# Tuning a minibinder against LolB, one candidate at a time

The starting design is a 70-residue, three-helix minibinder that lays its second and third helices across the β-strands of LolB, a bacterial outer-membrane lipoprotein.

Target sequence: MSQNLRAAWALAAGLLLAGCSALPTRTPAPVAAATPDAAAQQVEAARVQWLQAHPDWAFQGRVAISNGRNGGSGRIDWKQQHRQYEVQLSAPVTRQSWRLTGDSHSEAGRLEGMEGGPREGENAEQLLLEATGWEIPVNLLPQWVRGQVASDTEAPEHVDYDAQGRPRTLRQMGWDIDFQEWYPPSDGQPALPRRIEARNGGAKVRLLVDHWDIPAQ

Starting binder: GPMTPEEQEAAFQRVMAQLEQWAADQKAAGRDPAHMEIYDRFWELMEENGPRDISDEQFYRFLVLQPRLL

Backbone model:
């Protein structure tokens, strides 16, 4: 472009940016990977410490699961009381729902909602998969879902960070996790994930957290 | 400012129509979209053109549509 077109484009771009700046922003763009500076690393360390001090929490959200071409979509409600979890999954169109309970430091679990009554098993993830076809990493998700590398298992094979020092992507225990959107800090609560994607081979999970409920201490 | 409820519903209906058209275009090109492709496209359209949030009832309408587009 000629210099006159660049100047006109710059003024037009400036007006567009000023117009865009004056309007409320829509849903934030997905977070890009970056190299955080020392100040961002300190903020992230404080976020992690805050989460460790708040082991009781819940969220409500929407989930899509697949393994190949087909899959399921629905709602997820998670309640964590320290190491104990209760997860409700529902597929409202087919009127199916399941409740999985377990302990984050055990692979065992109990699943309700199937024909034939409740089932218990040595592997909660496998129990859920066999009953529903939904492959969800429920043992490590309590830490991943809050934007943390899981600490009670092998170190991650790879972690990338965003500019705020938070995980952007990680690979741990065979899962690739993407933290695509975050709620900003609010009401004494730090940043928390809004949109997470998880993959393990052909298995895929998309999680959209509608609401975090973390009681004050 | 935030959308009115009427504006939110209209934006949601446009997203649903765009998703249906996208799926029809995929099939006309010889591709049957997979479950997760439809889910991802829905949220992509929501981000571009949709309301900031959707209601439980709107999400239910998407869930009814999704398997019909396979």
């Amino acid at each position: 472009m000629s210099q006159n077109l660049r100047a006109a484009w710059a003024l037009a771009a400036g007006l567009l940016l000023a117009g865009c700046s004056a309007l409320p922003t829509r849903t934030p763009a997905p977070v890009a990977a970056a190299t955080p500076d020392a100040a961002a690393q300190q903020v992230e360390a404080a976020r992690v410490q805050w989460l460790q001090a708040h082991p009781d929490w819940a969220f409500q959200g929407r989930v899509a699961i697949s393994n190949g071409r087909n899959g399921g979509s629905g709602r997820i409600d998670w309640k964590q009381q320290h190491r104990q979890y209760e997860v409700q999954l529902s597929a409202p169109v087919t009127r199916q729902s399941w409740r999985l309970t377990g302990d984050s430091h055990s692979e065992a679990g109990r699943l309700e909602g199937m024909e034939g009554g409740p089932r218990e098993g040595e592997n909660a993830e496998q129990l859920l998969l066999e009953a529903t076809g939904w492959e969800i990493p429920v043992n490590l998700l309590p830490q991943w879902v809050r934007g943390q590398v899981a600490s009670d298992t092998e170190a991650p094979e790879h972690v990338d960070y965003d500019a705020q020092g938070r995980p952007r992507t990680l690979r741990q225990m065979g899962w690739d996790i993407d933290f695509q959107e975050w709620y900003p800090p609010s009401d004494g609560q730090p940043a928390l994930p809004r949109r997470i994607e998880a993959r393990n081979g052909g298995a895929k999970v998309r999680l959209l957290v509608d609401h975090w409920d973390i009681p004050a201490q | 400012g935030p959308m009115t409820p009427e504006e939110q519903e209209a934006a949601f209906q446009r997203v649903m129509a765009q998703l249906e058209q996208w799926a029809a275009d995929q099939k006309a090109a010889g591709r049957d979209p997979a479950h997760m492709e439809i889910y991802d496209r829905f949220w992509e359209l929501m981000e571009e053109n949709g309301p900031r949030d959707i209601s439980d009832e709107q999400f239910y309408r998407f869930l009814v549509l999704q398997p019909r587009l396979l």

All structures and effects described here are computational predictions, with no experimental confirmation.

The binder loop leading into helix 2 hydrogen-bonds to LolB's R69. Along that helix, H35 lies over a glycine-rich stretch of the target, M36, Y39 and W43 rest on the sheet, and D40 pairs with LolB's R206. From helix 3, D56 pairs with the target's R75, F59 meets its R62 and G74, and Y60 and L63 reach its loop around P92.

## 1. Y39S, D53E and S55M

Is binding preserved with Y39S, D53E and S55M? No, it is predicted to fall sharply.

In helix 2, Y39 lies against LolB's A64 and R206, while the binder's loop residues D53 and S55 only graze the target. The candidate has no reliable bound position. Losing the large tyrosine ring is a plausible cause, though the three mutations cannot be separated.

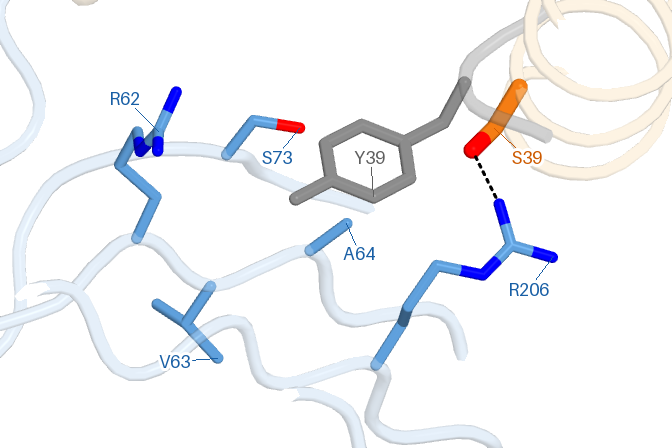
Y39S near LolB's R62, A64 and R206, with the old side chain in gray, the new one in orange and target residues in blue. The close-ups each come from a single predicted structure, whose polar contacts are dashed; some don't hold up in repeat predictions, and the text doesn't count them.

## 2. D40G, E47K and D53E

Are D40G, E47K and D53E neutral as far as binding goes? No, together they are predicted to be detrimental.

E47K removes a negative charge near LolB's E181, which in principle eases repulsion. But D40G gives up the salt bridge to the target's R206 and puts a flexible glycine in helix 2. Neither K47 nor E53 finds a lasting partner, and the binder shifts. The lost bridge may outweigh any relief.

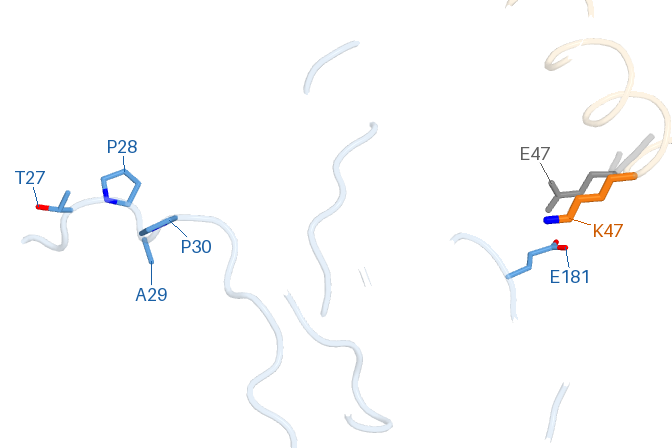
E47K beside LolB's E181 and the stretch from T27 to P30.

## 3. Q8F

Is the Q8F candidate a stronger binder than the current lead, still the starting design? No, it is predicted to be far weaker.

Q8 sits in helix 1 with no steady hold on LolB, yet with phenylalanine there the binder cannot be placed with confidence. The contacts do not explain this result.

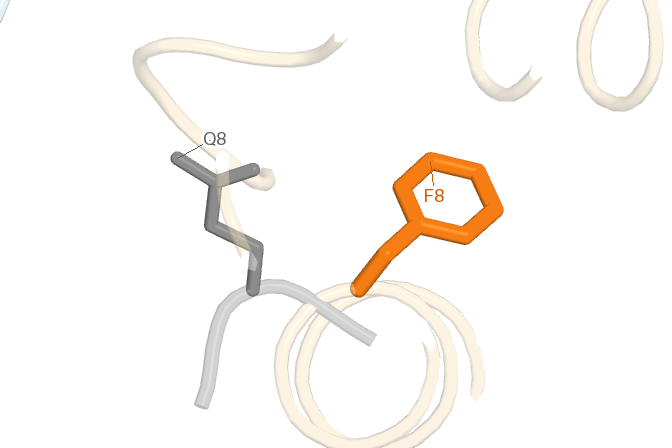
Q8F laid onto the earlier design's pose, with no target residue close enough to draw.

## 4. M16L, Q58H and Q66Y

What do M16L, Q58H and Q66Y do to complex formation? It is predicted to be strongly disfavoured.

Of the original three residues, only Q66 in helix 3 engages the target, through a hydrogen bond to LolB's S73. No convincing complex emerges after the change. A bulky tyrosine may fit poorly there, but the other mutations could also contribute.

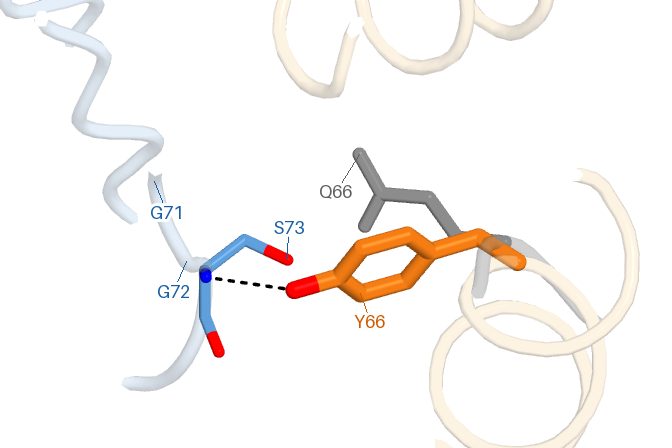
Q66Y next to LolB's G71, G72 and S73.

## 5. D40E, E48R and Y60F

Does binding survive D40E, E48R and Y60F intact? No, predicted binding is reduced.

The longer E40 forms salt bridges with LolB's K204 and R206, but also sits near its negatively charged E197. R48 touches the target's P24, and F60 keeps the tyrosine's packing partners. Meanwhile the binder moves, so H35 loses its hydrogen bond to LolB's G72 and Y39 leaves LolB's R206. The new contacts may not repay that displacement.

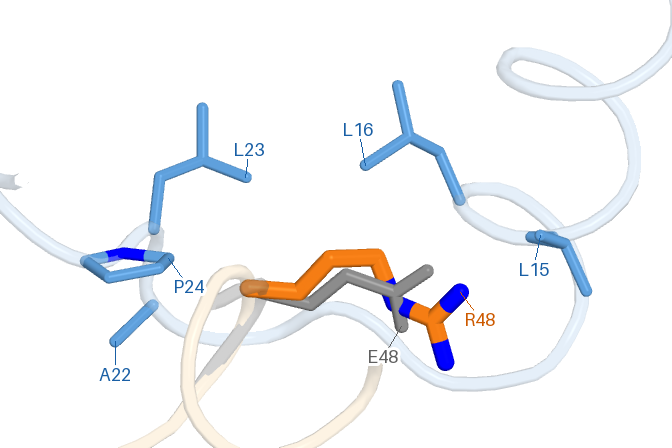
E48R near LolB's A22, L23 and P24, with the old binder laid onto the new pose.

## 6. H35F

Is H35F a neutral change for binding? No, it is predicted to be beneficial.

At the start of helix 2, histidine lies over LolB's N70, G71 and G72, hydrogen-bonding to the G72 backbone and to S73. Phenylalanine gives up those bonds, keeps the backbone link to the target's R69 and extends the packing to S73. Glycines leave a strand's backbone exposed, and a larger, nonpolar ring probably covers this flat patch better. This candidate becomes the current lead.

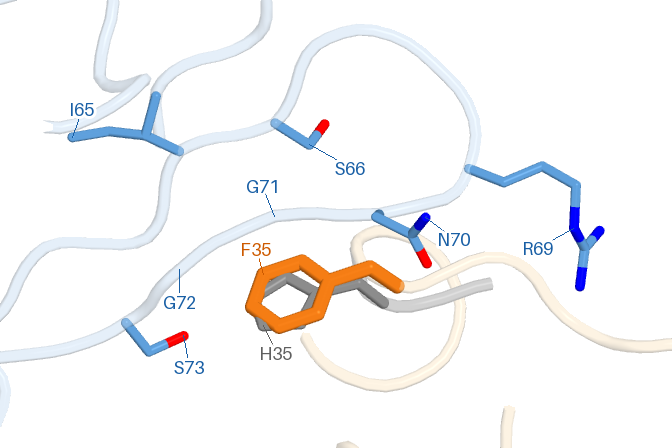
H35F over LolB's R69 to S73, with I65 and S66 nearby.

## 7. S55D

Does S55D make a stronger binder than the current lead? No, the two are predicted to be about equivalent.

Neither serine nor aspartate at this loop position holds on to LolB. The neighbouring I54 loses its backbone hydrogen bond to the target's R62, apparently at little cost. The mutation is not kept.

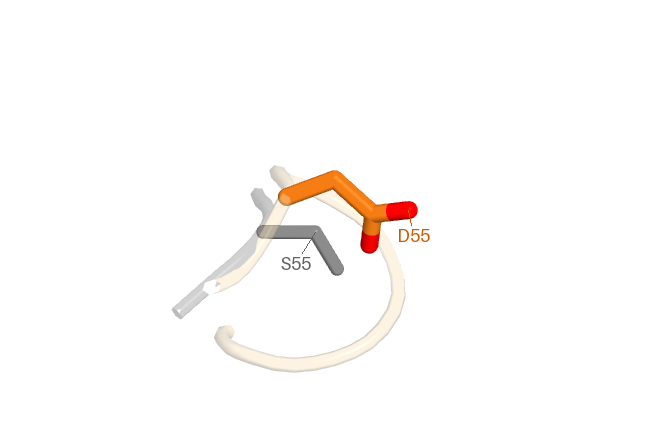
S55D, with no target residue near enough to show.

## 8. P33K, F35I and Y60H

How do P33K, F35I and Y60H affect complex formation? It is predicted to be heavily disfavoured.

All three positions touch LolB: P33 bonds through its backbone to the target's R69, F35 covers the glycine patch, and Y60 rests on the target's P92 and V93. The candidate finds no dependable pose. A looser loop, a lost flat ring and a more polar residue at position 60 could each play a part.

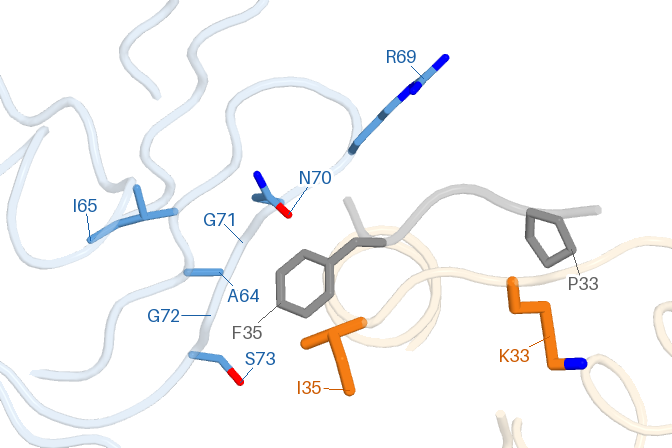
F35I and P33K alongside LolB's R69 to S73.

## 9. A34G

Is binding preserved in the A34G candidate? No, it is predicted to be greatly reduced.

Alanine and glycine both merely brush LolB's R69 from the loop before helix 2. The binder even gains contacts, with D32 forming a salt bridge to that arginine and F59 reaching the target's R75. Glycine may loosen the loop, but the contacts themselves do not account for the drop.

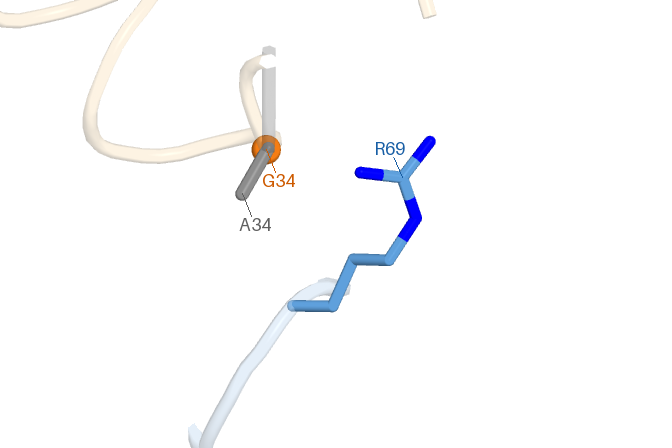
A34G near LolB's R69, with the old binder laid onto the new pose.

## 10. Y39F

Is Y39F neutral for binding? No, it is predicted to be highly detrimental.

The ring still lies on LolB's A64 and R206 and now reaches its L208. Elsewhere, E47 pairs with the target's R195 and F59 meets its R75, while I54 loses the backbone bond that seemed dispensable in candidate 7. Tyrosine's hydroxyl appears to matter, although no contact shows why.

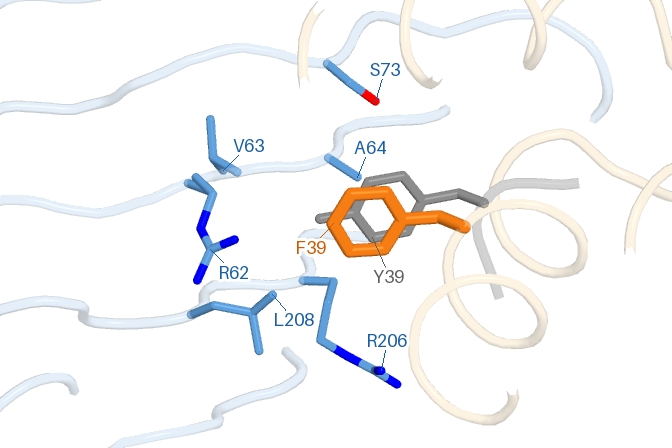
Y39F among LolB's R62, A64, R206 and L208.

## 11. D32E, F35Q and D56G

Do D32E, F35Q and D56G give a stronger binder than the current lead? No, it is expected to be much weaker.

In the current lead, D32 bonds to LolB's R69, F35 covers the glycine patch and D56 pairs with LolB's R75. The candidate's placement is uncertain. Removing both the ring and the helix 3 salt bridge may undo separate footholds, though no single mutation can be blamed.

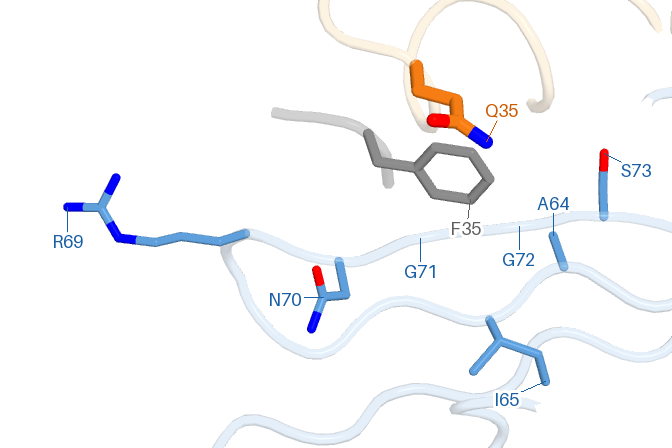
F35Q against LolB's N70, G71, G72 and S73.

## 12. Y60W

What happens to complex formation with Y60W? It is predicted to become far less favourable.

From helix 3, tyrosine touches both P92 and V93 in a LolB loop, whereas tryptophan touches only P92. This small hydrophobic surface seems to need a matching shape more than extra bulk.

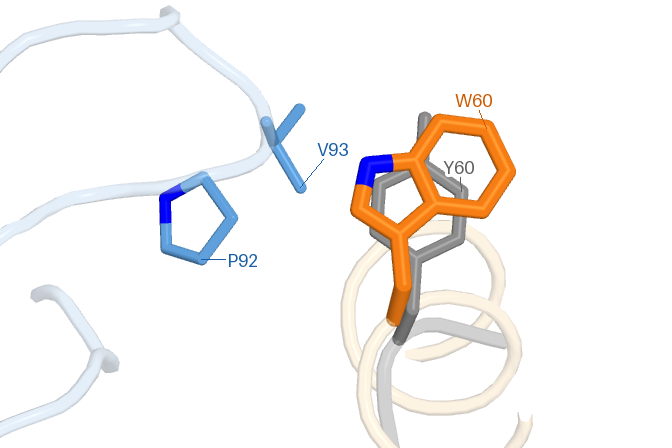
Y60W beside LolB's P92 and V93.

## 13. D32I, D40R and I54N

Is binding retained with D32I, D40R and I54N? No, the prediction is a steep loss.

D32 and I54 make backbone hydrogen bonds to LolB's R69 and R62 respectively, and D40 pairs with its R206. After the change, no clear binding pose remains. An arginine facing the target's positive K204 and R206 is a likely source of repulsion, but the loop mutations may share responsibility.

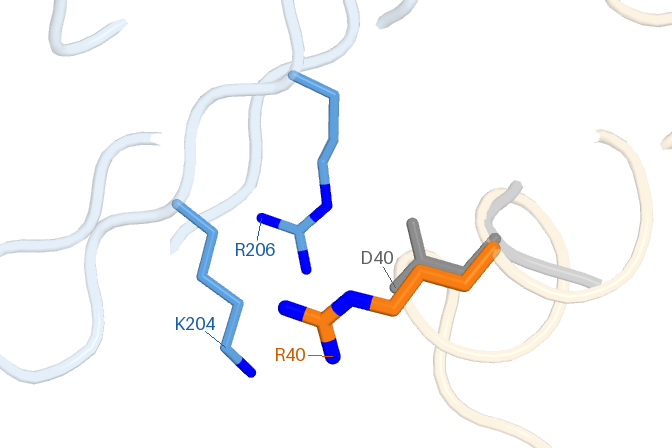
D40R laid onto the earlier design's pose, near LolB's K204 and R206.

## 14. A34G, Q66L and P67A

Is the combination of A34G, Q66L and P67A neutral for binding? No, it is predicted to help.

G34 still only grazes LolB's R69, L66 gives up glutamine's hydrogen bond to LolB's S73, and position 67 has no steady contact before or after. The gains appear elsewhere: D32 forms a salt bridge with the target's R69, and D53 forms one with its R62, despite coming near its acidic D210. I54 loses its backbone bond to that same R62.

A34G alone is predicted to do considerable harm even with the D32 bridge, so the helix 3 mutations seem to change the balance. Replacing proline may steady that helix, but nothing isolates its effect. All three mutations join H35F in the current lead.

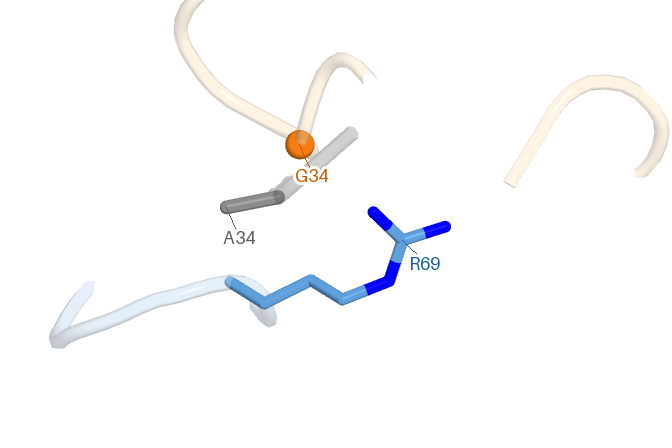
A34G next to LolB's R69.

## 15. M36Q

Is the M36Q candidate a stronger binder than the current lead? No, its modelled binding is far weaker.

M36 reaches from helix 2 across LolB's A64, I65 and S66 to its K204 and R206. Glutamine is similar in length but polar, and leaves the binder without a trustworthy pose. The site probably favours a flexible, greasy side chain that can lie against the hydrocarbon stems of lysine and arginine.

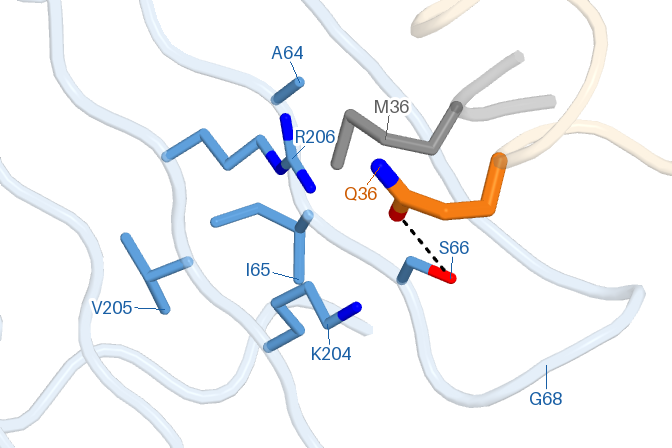
M36Q among LolB's A64, I65, S66, K204 and R206.

## 16. Q13L

What does Q13L mean for complex formation? It is predicted to leave it essentially unaffected.

Neither side chain makes lasting contact with LolB from this spot in helix 1, which fits the neutral result. The current lead stays as it is.

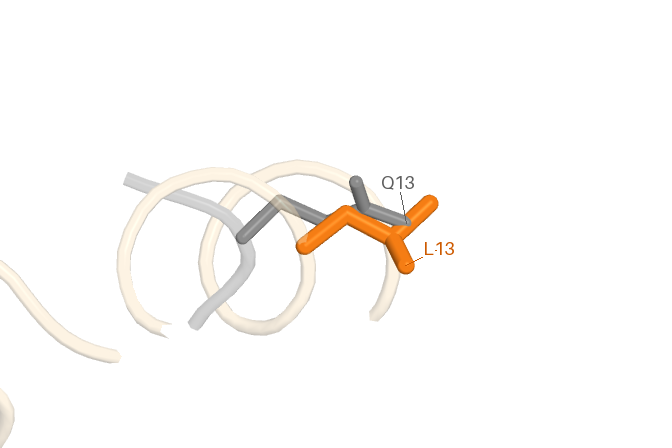
Q13L, with no target residue within drawing distance.

## 17. I54F

Is binding preserved with I54F? No, it is predicted to drop markedly.

In the loop before helix 3, isoleucine only skims LolB's R62, while phenylalanine presses against it. That arginine trades its salt bridge with the binder's D53 for one with D56, and D53 no longer sits near the target's D210. The ring may disturb a useful charge arrangement, though the contacts do not clearly explain so large a loss.

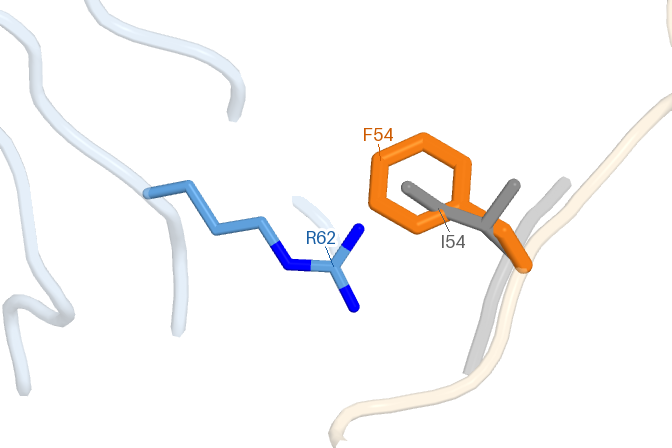
I54F against LolB's R62, with the old binder laid onto the new pose.

## The best design

Candidate 14 is the best overall. It carries A34G, H35F, Q66L and P67A, has a confidently modelled interface, and is predicted to bind far better than the starting design.

Final binder: GPMTPEEQEAAFQRVMAQLEQWAADQKAAGRDPGFMEIYDRFWELMEENGPRDISDEQFYRFLVLLARLL

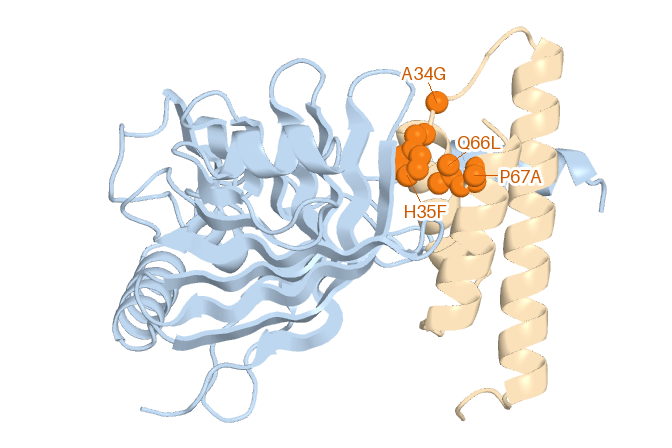
The whole final complex, with LolB in pale blue, the binder in pale orange and the side chains that differ from the start as orange spheres.

## What LolB wants from a binder

The predictions favour a largely hydrophobic face, closely fitted to the sheet. On helix 2, that means phenylalanine at 35 over the target's glycine patch, methionine at 36 and tyrosine at 39. On helix 3, tyrosine at 60 suits LolB's P92 and V93. The binder's W43, F59 and L63 complete this face, although no candidate tests them.

Around it, the favoured design sets acidic residues against LolB's arginines: binder D32, D40, D53 and D56 meet target R69, R206, R62 and R75, respectively. None of these acids is mutated alone, so their separate contributions remain uncertain. The predictions also favour leucine at 66 and alanine at 67 together with glycine at 34, but not that glycine by itself.

They argue against polar glutamine at 36, removing the hydroxyl at 39, bulkier rings at 54 or 60, phenylalanine at 8 and, less directly, removing or reversing the charge at 40. Extra contacts alone are a poor guide here, since several candidates gain them and still lose predicted binding.